Student: A tyrosine stands on one of the target's helices, among acidic and greasy neighbours. The target is a putative PIN-family toxin from a PVC-group bacterium: MKQLPRIVIDTNVFLSALRSRQGASSKLLSQVGDKRFVTCISAPLIFEYEATAKREQRPKKPAEKDIDDILDYLCAVGEAVKTSYLWRPMAKDPQDEMLVELAVAGGCGRIITFNKRDLPDVGRIGIKLQTPKEFLMEMEK

The starting binder is a nanobody: QVQLVESGGGLVQAGGSLRLSCAASGFTRPILYMAWYRQAPGKEREWVAAIIVSSGTTKYADSVKGRFTISRDNAKNTVYLQMNSLKPEDTAVYYCYVLSFGSYWGQGTQVTVSA

Co-folded model of the target and the binder:
């Protein structure tokens, strides 16, 4: 029996889930907590979700209270991972470093993202980059 | 249009039982979390019990643990609160809460437990 997949969800997928009623990102987010996979989170990642979602300038931006409630939900159903990189990412793309550090520390074989090209080459350390659609299709097997 | 319809409240003697129901309809996005809250006169609304839809995991406030059971009918998007061994302290308006990429509240149903 294979170990359950352990995943990290990139902020761009989280934001896409907030925007889209019927997209793969929304479906993936609704399945966090499902016993078929483990979703890893960290304090820096949750802070990034919050800051980015609340700062986003769109006509149908969710109310800040709704964003808070969704983040509280993710904290309740996700697996919290303590990372040593909490306070001081480098000046270059600290979001990418934060995601990779979380994935390594949490033993996550997958980062779910739309932005595969901008992430470091993580394949050499056994981490697969997948879109929400790719991951969901794999879980349906 | 989102609609939450609560039922099952009423007057009951201490030690008795009631079953609350909340039928959720009109949601176009997945429901993530369903819960019951209650509010006694002059007090803040307090969380009572919840069910995480994706896993079926249930959680309870300490004050109701062992007496109340939350459950869900997946086919109907209906959540229930079975309340046993009721005490006068359980007297409150009980509210259905649903999280579905936004927060939704029912209008409440009165539960009164007489000594």
């Amino acid at each position: 029996m294979k170990q359950l997949p352990r995943i990290v969800i990139d902020t761009n997928v989280f934001l896409s889930a907030l925007r889209s009623r019927q997209g793969a990102s929304s479906k993936l987010l609704s399945q966090v907590g499902d016993k078929r996979f483990v979703t890893c989170i960290s304090a820096p990642l949750i802070f990034e979700y919050e800051a980015t979602a609340k700062r986003e300038q769109r006509p149908k931006k969710p109310a800040e209270k709704d964003i808070d409630d969704i983040l509280d939900y993710l904290c309740a159903v996700g697996e919290a991972v303590k990372t040593s990189y909490l306070w001081r990412p480098m000046a270059k793309d600290p979001q990418d470093e934060m995601l990779v550090e979380l994935a390594v520390a949490g033993g996550c074989g997958r980062i779910i993202t739309f932005n595969k090209r901008d992430l470091p080459d993580v394949g050499r350390i056994g981490i697969k980059l997948q879109t929400p659609k790719e991951f969901l299709m794999e879980m349906e097997k | 249009q989102v609609q939450l319809v609560e039922s099952g409240g009423g007057l009951v003697q201490a030690g008795g039982s009631l079953r609350l129901s909340c039928a959720a309809s009109g949601f176009t996005r997945p429901i993530l979390y369903m819960a019951w809250y209650r509010q006694a006169p002059g007090k803040e609304r307090e969380w009572v019990a919840a069910i995480i839809v994706s896993s079926g995991t249930t959680k309870y406030a300490d004050s109701v643990k062992g007496r109340f059971t939350i459950s869900r009918d997946n086919a109907k998007n209906t959540v229930y609160l079975q309340m046993n061994s009721l005490k006068p302290e359980d007297t409150a308006v009980y509210y259905c809460y649903v999280l579905s990429f936004g927060s939704y509240w029912g209008q409440g149903t009165q539960v009164t437990v007489s000594a």

Tutor: That is the target's Tyr73, numbering each chain sequentially rather than by an antibody scheme. The binder's Leu32, Tyr33 and Leu99 start out against it. All structures and binding changes here come from computation, not lab measurement.

Student: Is binding impaired by Pro30Tyr in the binder's CDR1?

Tutor: Not at all; it's predicted to be enhanced. Proline rests only on the target's Ser30, while tyrosine also covers Ser26 and Lys27, probably making better use of that helix. Elsewhere, the binder gains contacts with the target's Asp34 and Lys35 and loses a hydrogen bond to Asp69. This mutant becomes the baseline.

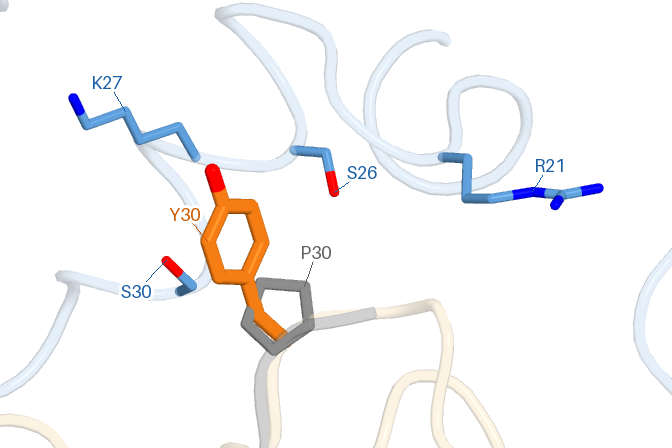
Pro30Tyr near the target's Ser26, Lys27 and Ser30, with the old side chain gray, the new orange and target residues blue. The close-ups each come from a single predicted structure, whose polar contacts are dashed; the text follows the consensus of the predictions, so the two can differ.

Student: Say what Ser55Val in CDR2 does to the interaction.

Tutor: It loosens it greatly in the model, leaving no reliable pose. Serine lies against the target's Lys35, and a branched, greasy group may suit that polar spot poorly.

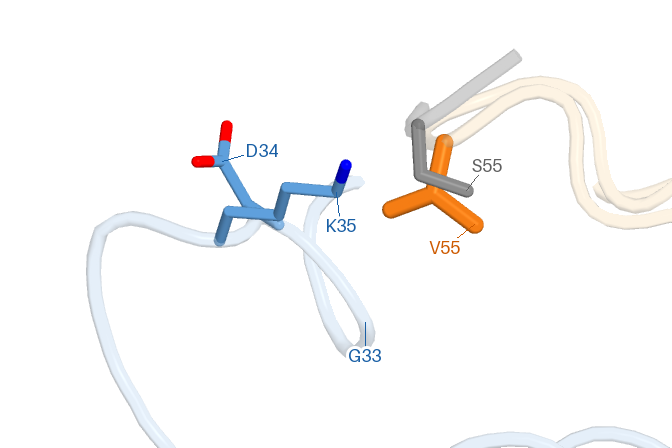
Ser55Val near the target's Gly33, Asp34 and Lys35.

Student: What's the binding outcome of Tyr97Trp in CDR3?

Tutor: A predicted reduction. Tyrosine only grazes the target's Asp69, whereas tryptophan presses on it, and the binder's Ser103 gains a hydrogen bond to the target's Asp66. Those gains don't explain the decline.

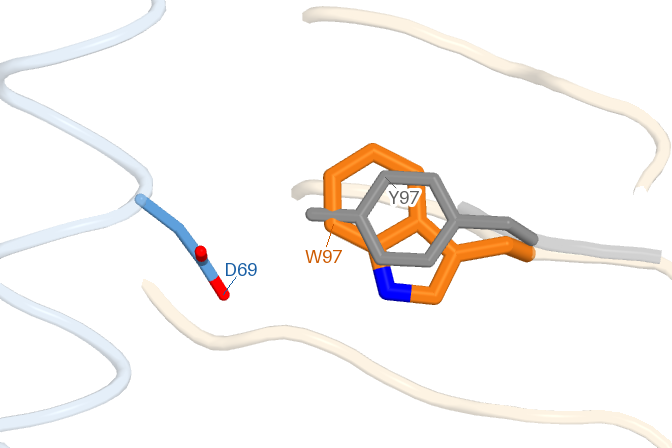
Tyr97Trp beside the target's Asp69.

Student: Is binding impaired by Tyr30His?

Tutor: Yes, severely, in the prediction, and no convincing pose remains. The smaller, more polar ring may not replace tyrosine across the target's Ser26, Lys27 and Ser30. Size alone can't be the reason, since proline supports a pose.

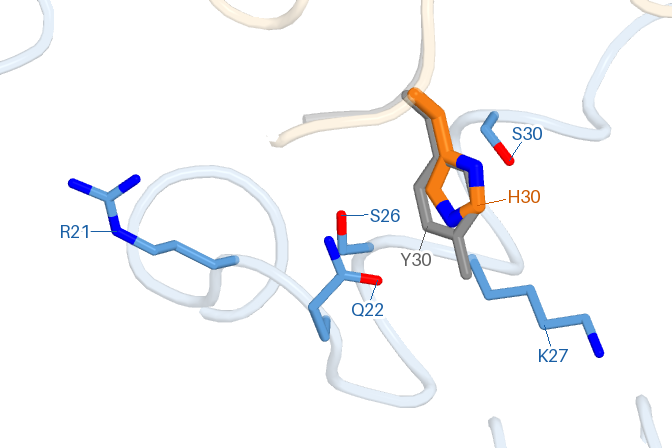
Tyr30His near the target's Ser26, Lys27 and Ser30.

Student: Say what Thr28Asn and Arg29Gly do together in CDR1.

Tutor: They tighten the modelled interaction, giving a new baseline. Arginine's hydrogen bonds to the target's Ser26 and the backbone of Ala17 and Ser20 disappear, and both new residues just brush its Arg21 and Gln22. However, the binder's Tyr30 reaches the target's Gln22, Leu32 reaches Ile70, and Tyr97 bonds to Asp69 again. The loop may settle better, but neither swap can take the credit alone.

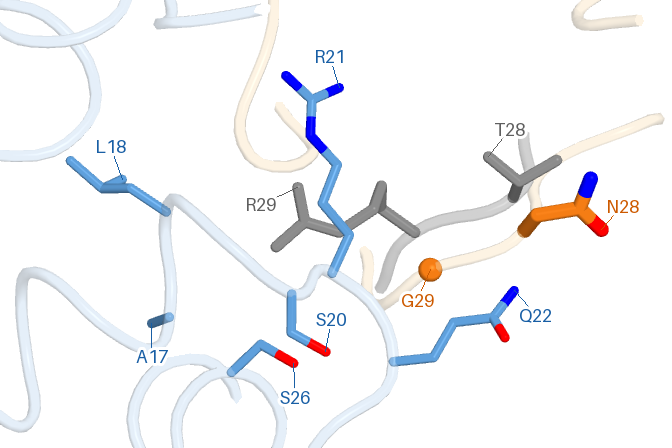
Thr28Asn and Arg29Gly near the target's Ala17, Ser20, Arg21, Gln22 and Ser26.

Student: What's the binding outcome of Gly29Gln?

Tutor: A computed reduction. Glutamine adds a hydrogen bond to the target's Arg21, but the binder's Phe101 loses its own backbone bond there. The binder's Leu32 and Tyr33 also leave the target's Ile70 and Tyr73. A long side chain here may disturb the surrounding fit.

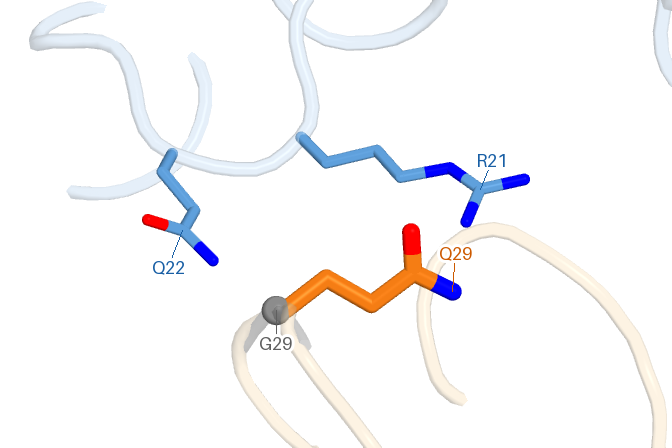
Gly29Gln beside the target's Arg21 and Gln22.

Student: Is binding impaired by Asn28Ser with Phe101Leu?

Tutor: Yes, heavily, by prediction. Serine gains a backbone hydrogen bond to the target's Gln22. In CDR3, leucine keeps the target's Arg21, Ser26 and Ile70 but loses Ala17, Leu29 and the backbone bond to Arg21. A poorly filled hydrophobic patch is a plausible cause, though the swaps aren't separated.

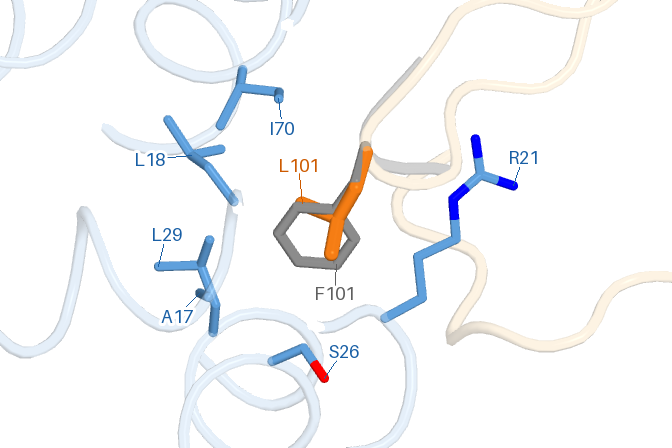
Phe101Leu among the target's Ala17, Arg21, Ser26, Leu29 and Ile70.

Student: Say what Ser54Pro in CDR2 does to the interaction.

Tutor: It is expected to loosen it sharply. Proline touches the target's loop from Gln31 to Asp34, but cannot donate serine's hydrogen bond to the Val32 backbone. Some distant contacts go too, including the binder's Phe101 on the target's Ala17. The lost bond or a stiffer loop could be responsible.

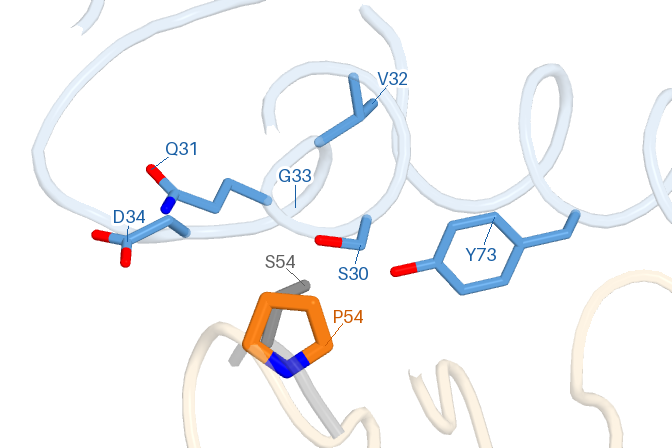
Ser54Pro beside the target's Gln31, Val32, Gly33 and Asp34.

Student: What's the binding outcome of Phe101Tyr?

Tutor: No meaningful predicted shift, so phenylalanine stays. Tyrosine keeps most contacts, trades the target's Leu29 for Leu18, and adds a hydrogen bond to its Ser26 backbone. The shared ring seems to do the work.

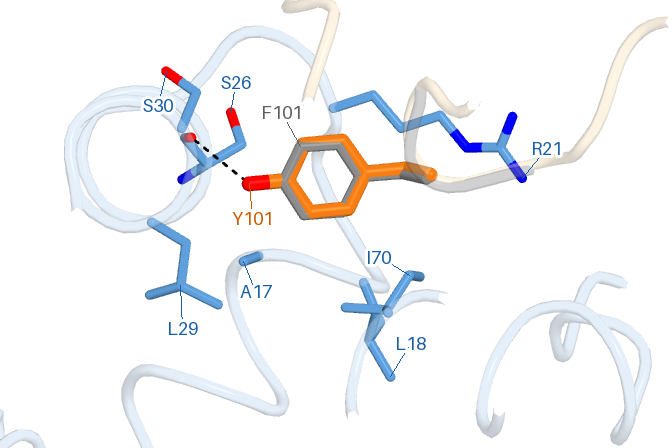
Phe101Tyr among the target's Ala17, Leu18, Ser26 and Leu29.

Student: Is binding impaired by Leu99Ile in CDR3?

Tutor: Yes, drastically; the model finds no dependable pose. Leucine lies against the target's Asp69 and Ile70. Isoleucine is the same size but branches nearer the backbone, so shape probably matters here.

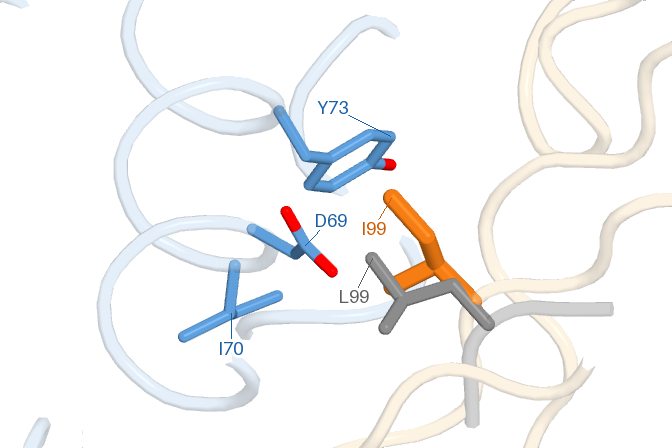
Leu99Ile near the target's Asp69, Ile70 and Tyr73.

Student: Say what Leu99Arg does to the interaction.

Tutor: It loosens the predicted interaction, and the binder docks differently. Arginine leaves the target's Asp69 and Ile70 for salt bridges with Glu50, Asp68 and Asp72, close to the like-charged Lys54. These apparently don't make up for leucine's fit.

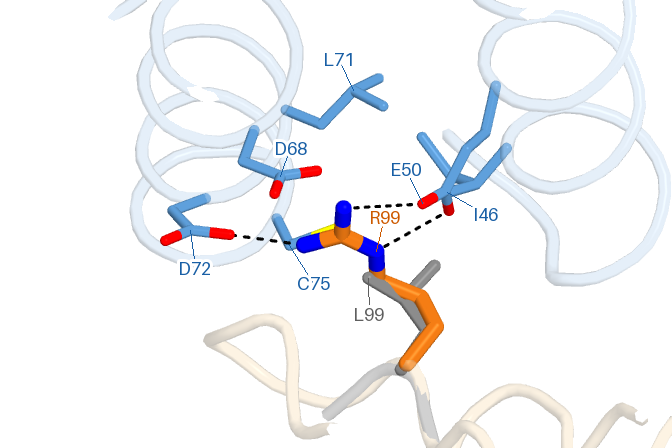
Leu99Arg near the target's Glu50, Asp68 and Asp72, with the old binder laid onto the new pose.

Student: What's the binding outcome of Asn28His?

Tutor: Essentially no computed change, so asparagine stays. Histidine rests on the target's Gln22 and gains a backbone hydrogen bond where asparagine makes only glancing contact. This edge position seems fairly tolerant.

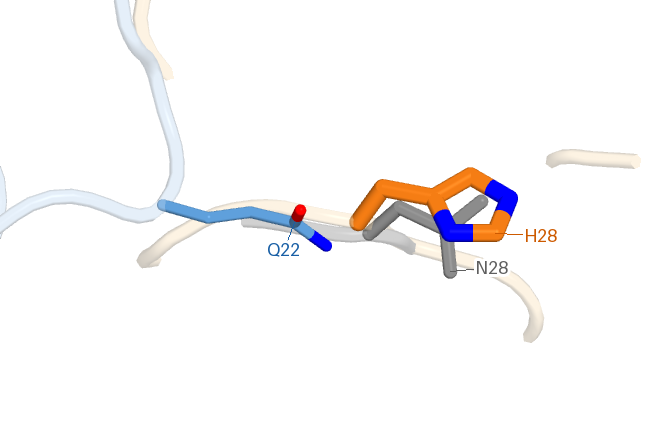
Asn28His beside the target's Gln22.

Student: Is binding impaired by Tyr30Ile with Ile52Val?

Tutor: Yes, greatly, with no trustworthy pose predicted. The binder gives up its ring on the target's Gln22, Ser26, Lys27 and Ser30, and shortens the CDR2 side chain on the target's Val77. Either could be costly.

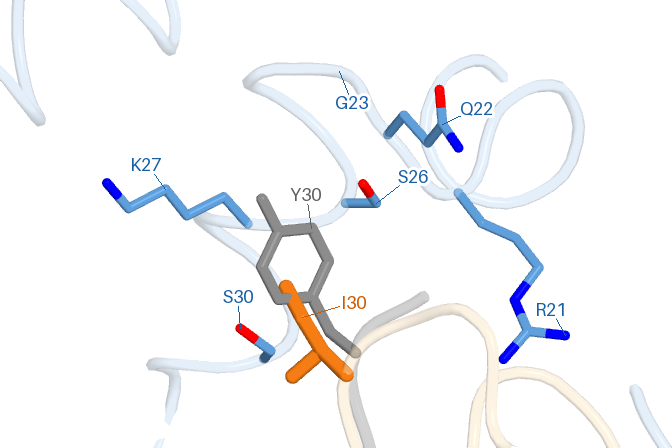
Tyr30Ile near the target's Gln22, Ser26, Lys27 and Ser30.

Student: Say what Tyr30Phe and Phe101Met do together.

Tutor: They loosen the modelled interaction so much that the pose becomes uncertain. One removes a hydroxyl beside the target's polar helix face; the other puts a flexible chain where a ring meets its Ala17 and Leu29. The blame can't be divided.

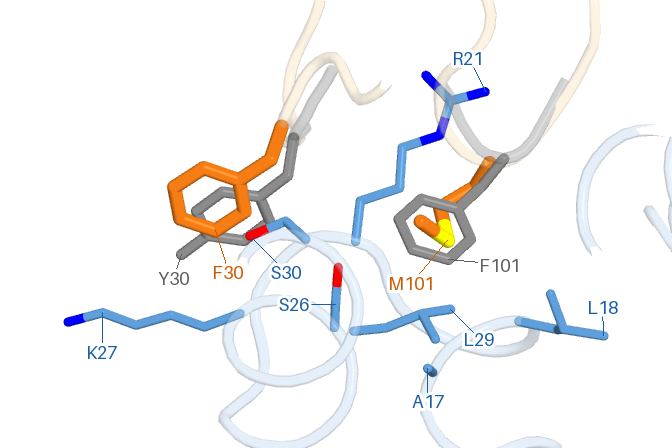
Tyr30Phe and Phe101Met near the target's Ala17, Ser26, Lys27, Leu29 and Ser30.

Student: What's the binding outcome of Phe101Asn?

Tutor: A large predicted reduction. Asparagine touches just the target's Leu18 and Arg21, abandoning Ala17, Ser26, Leu29 and Ile70. New CDR1 contacts with the target's Arg21 don't compensate. This lone swap suggests the patch needs a large, mostly hydrophobic partner.

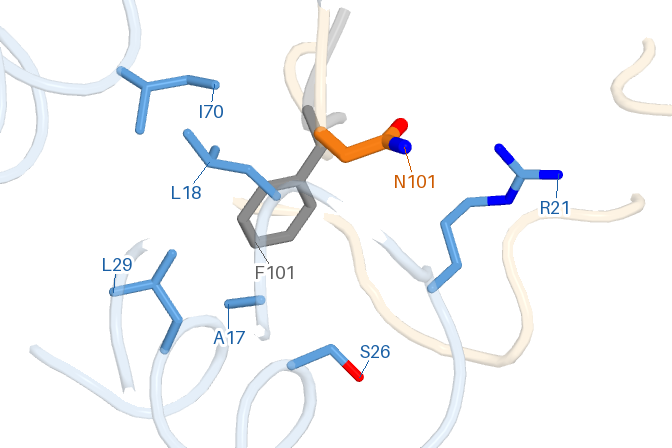
Phe101Asn among the target's Ala17, Leu18, Arg21, Leu29 and Ile70.

Student: Is binding impaired by Tyr104Glu in CDR3?

Tutor: No, it's predicted to be enhanced, and this mutant becomes the baseline. Tyrosine skims the target's Arg21, while glutamate makes no lasting contact. Attraction between opposite charges is possible, but the contacts don't explain the gain.

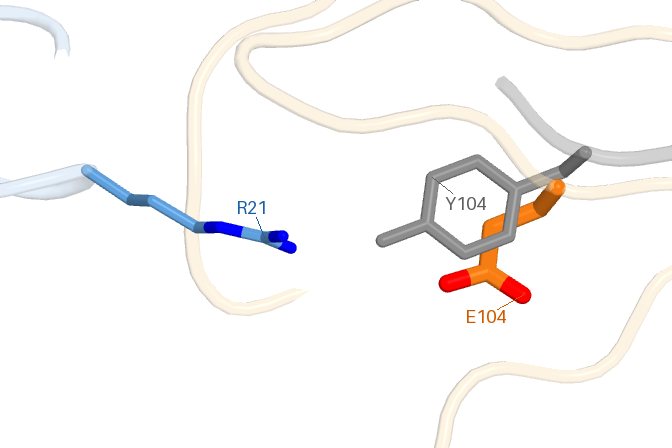
Tyr104Glu near the target's Arg21.

Student: Say what Leu32Asn with Phe101Pro does to the interaction.

Tutor: It loosens it greatly in the prediction, with no credible pose. Leucine in CDR1 covers the target's Ser30, Ile70 and Tyr73, and phenylalanine its Ala17, Ser26 and Leu29. A polar amide and a small, rigid ring probably replace them poorly, though their separate effects are unknown.

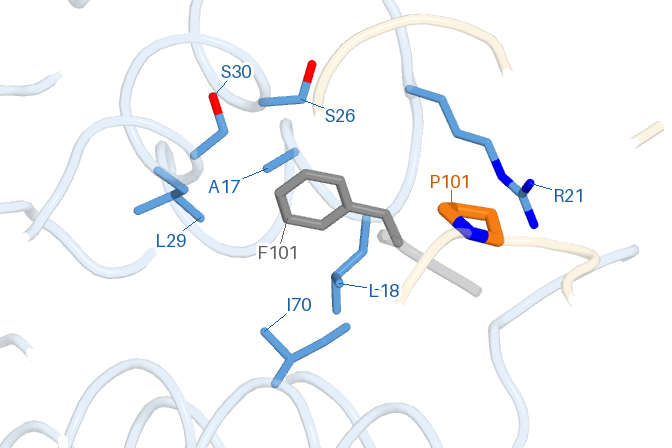
Phe101Pro near the target's Ala17, Ser26 and Leu29, with the mutant laid onto the earlier pose.

Student: What's the binding outcome of Tyr33Arg in CDR1?

Tutor: A predicted improvement, and the swap is kept. Tyrosine leans on the target's Tyr73, whereas arginine only brushes its Asp69 and Asp72. Positive charge may suit that acidic stretch, though no firm salt bridge appears.

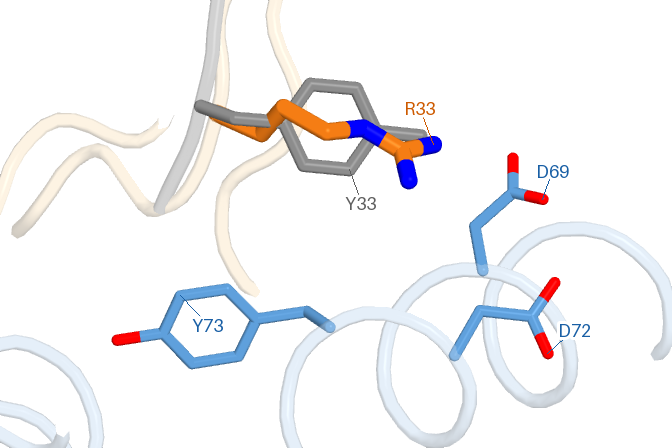
Tyr33Arg near the target's Asp69, Asp72 and Tyr73.

Student: Which design comes out best overall?

Tutor: That mutant, carrying Thr28Asn, Arg29Gly, Pro30Tyr, Tyr33Arg and Tyr104Glu. It has a confidently modelled interface and is predicted to bind far better than the start: QVQLVESGGGLVQAGGSLRLSCAASGFNGYILRMAWYRQAPGKEREWVAAIIVSSGTTKYADSVKGRFTISRDNAKNTVYLQMNSLKPEDTAVYYCYVLSFGSEWGQGTQVTVSA

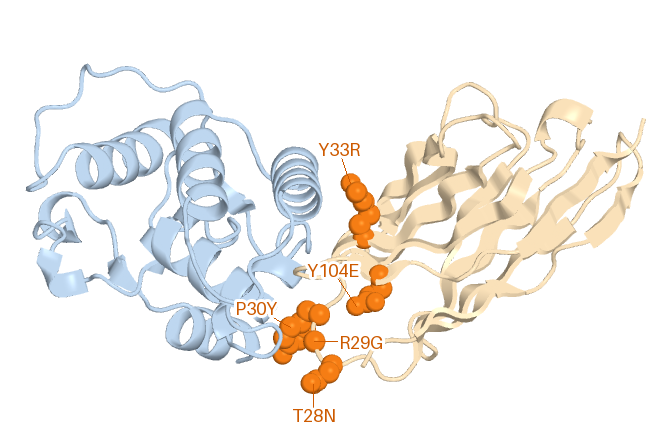
The final complex, with the target pale blue, the binder pale orange and the changed side chains as orange spheres.

Student: So what does this target want from a binder?

Tutor: The predictions favor well-fitted packing on its helices. That means tyrosine at binder position 30 across the target's Ser26, Lys27 and Ser30, phenylalanine or tyrosine at 101 by its Ala17, and leucine at 99 on its Ile70. The binder's Leu32 and Ile52 cover the target's Tyr73, although neither is changed alone.

Around these, the binder's Ser54, Tyr97 and Ser103 hydrogen-bond to the target's Val32 backbone, Asp69 and Asp66, respectively. The predictions also favor glycine at binder position 29, alongside Asn28, plus arginine at 33 and glutamate at 104, each near opposite charge.

They argue against histidine at 30, proline at 54, valine at 55, tryptophan at 97, isoleucine or arginine at 99, and a small polar residue at 101. An extra hydrogen bond or salt bridge seems a poor trade whenever it disturbs the central packing.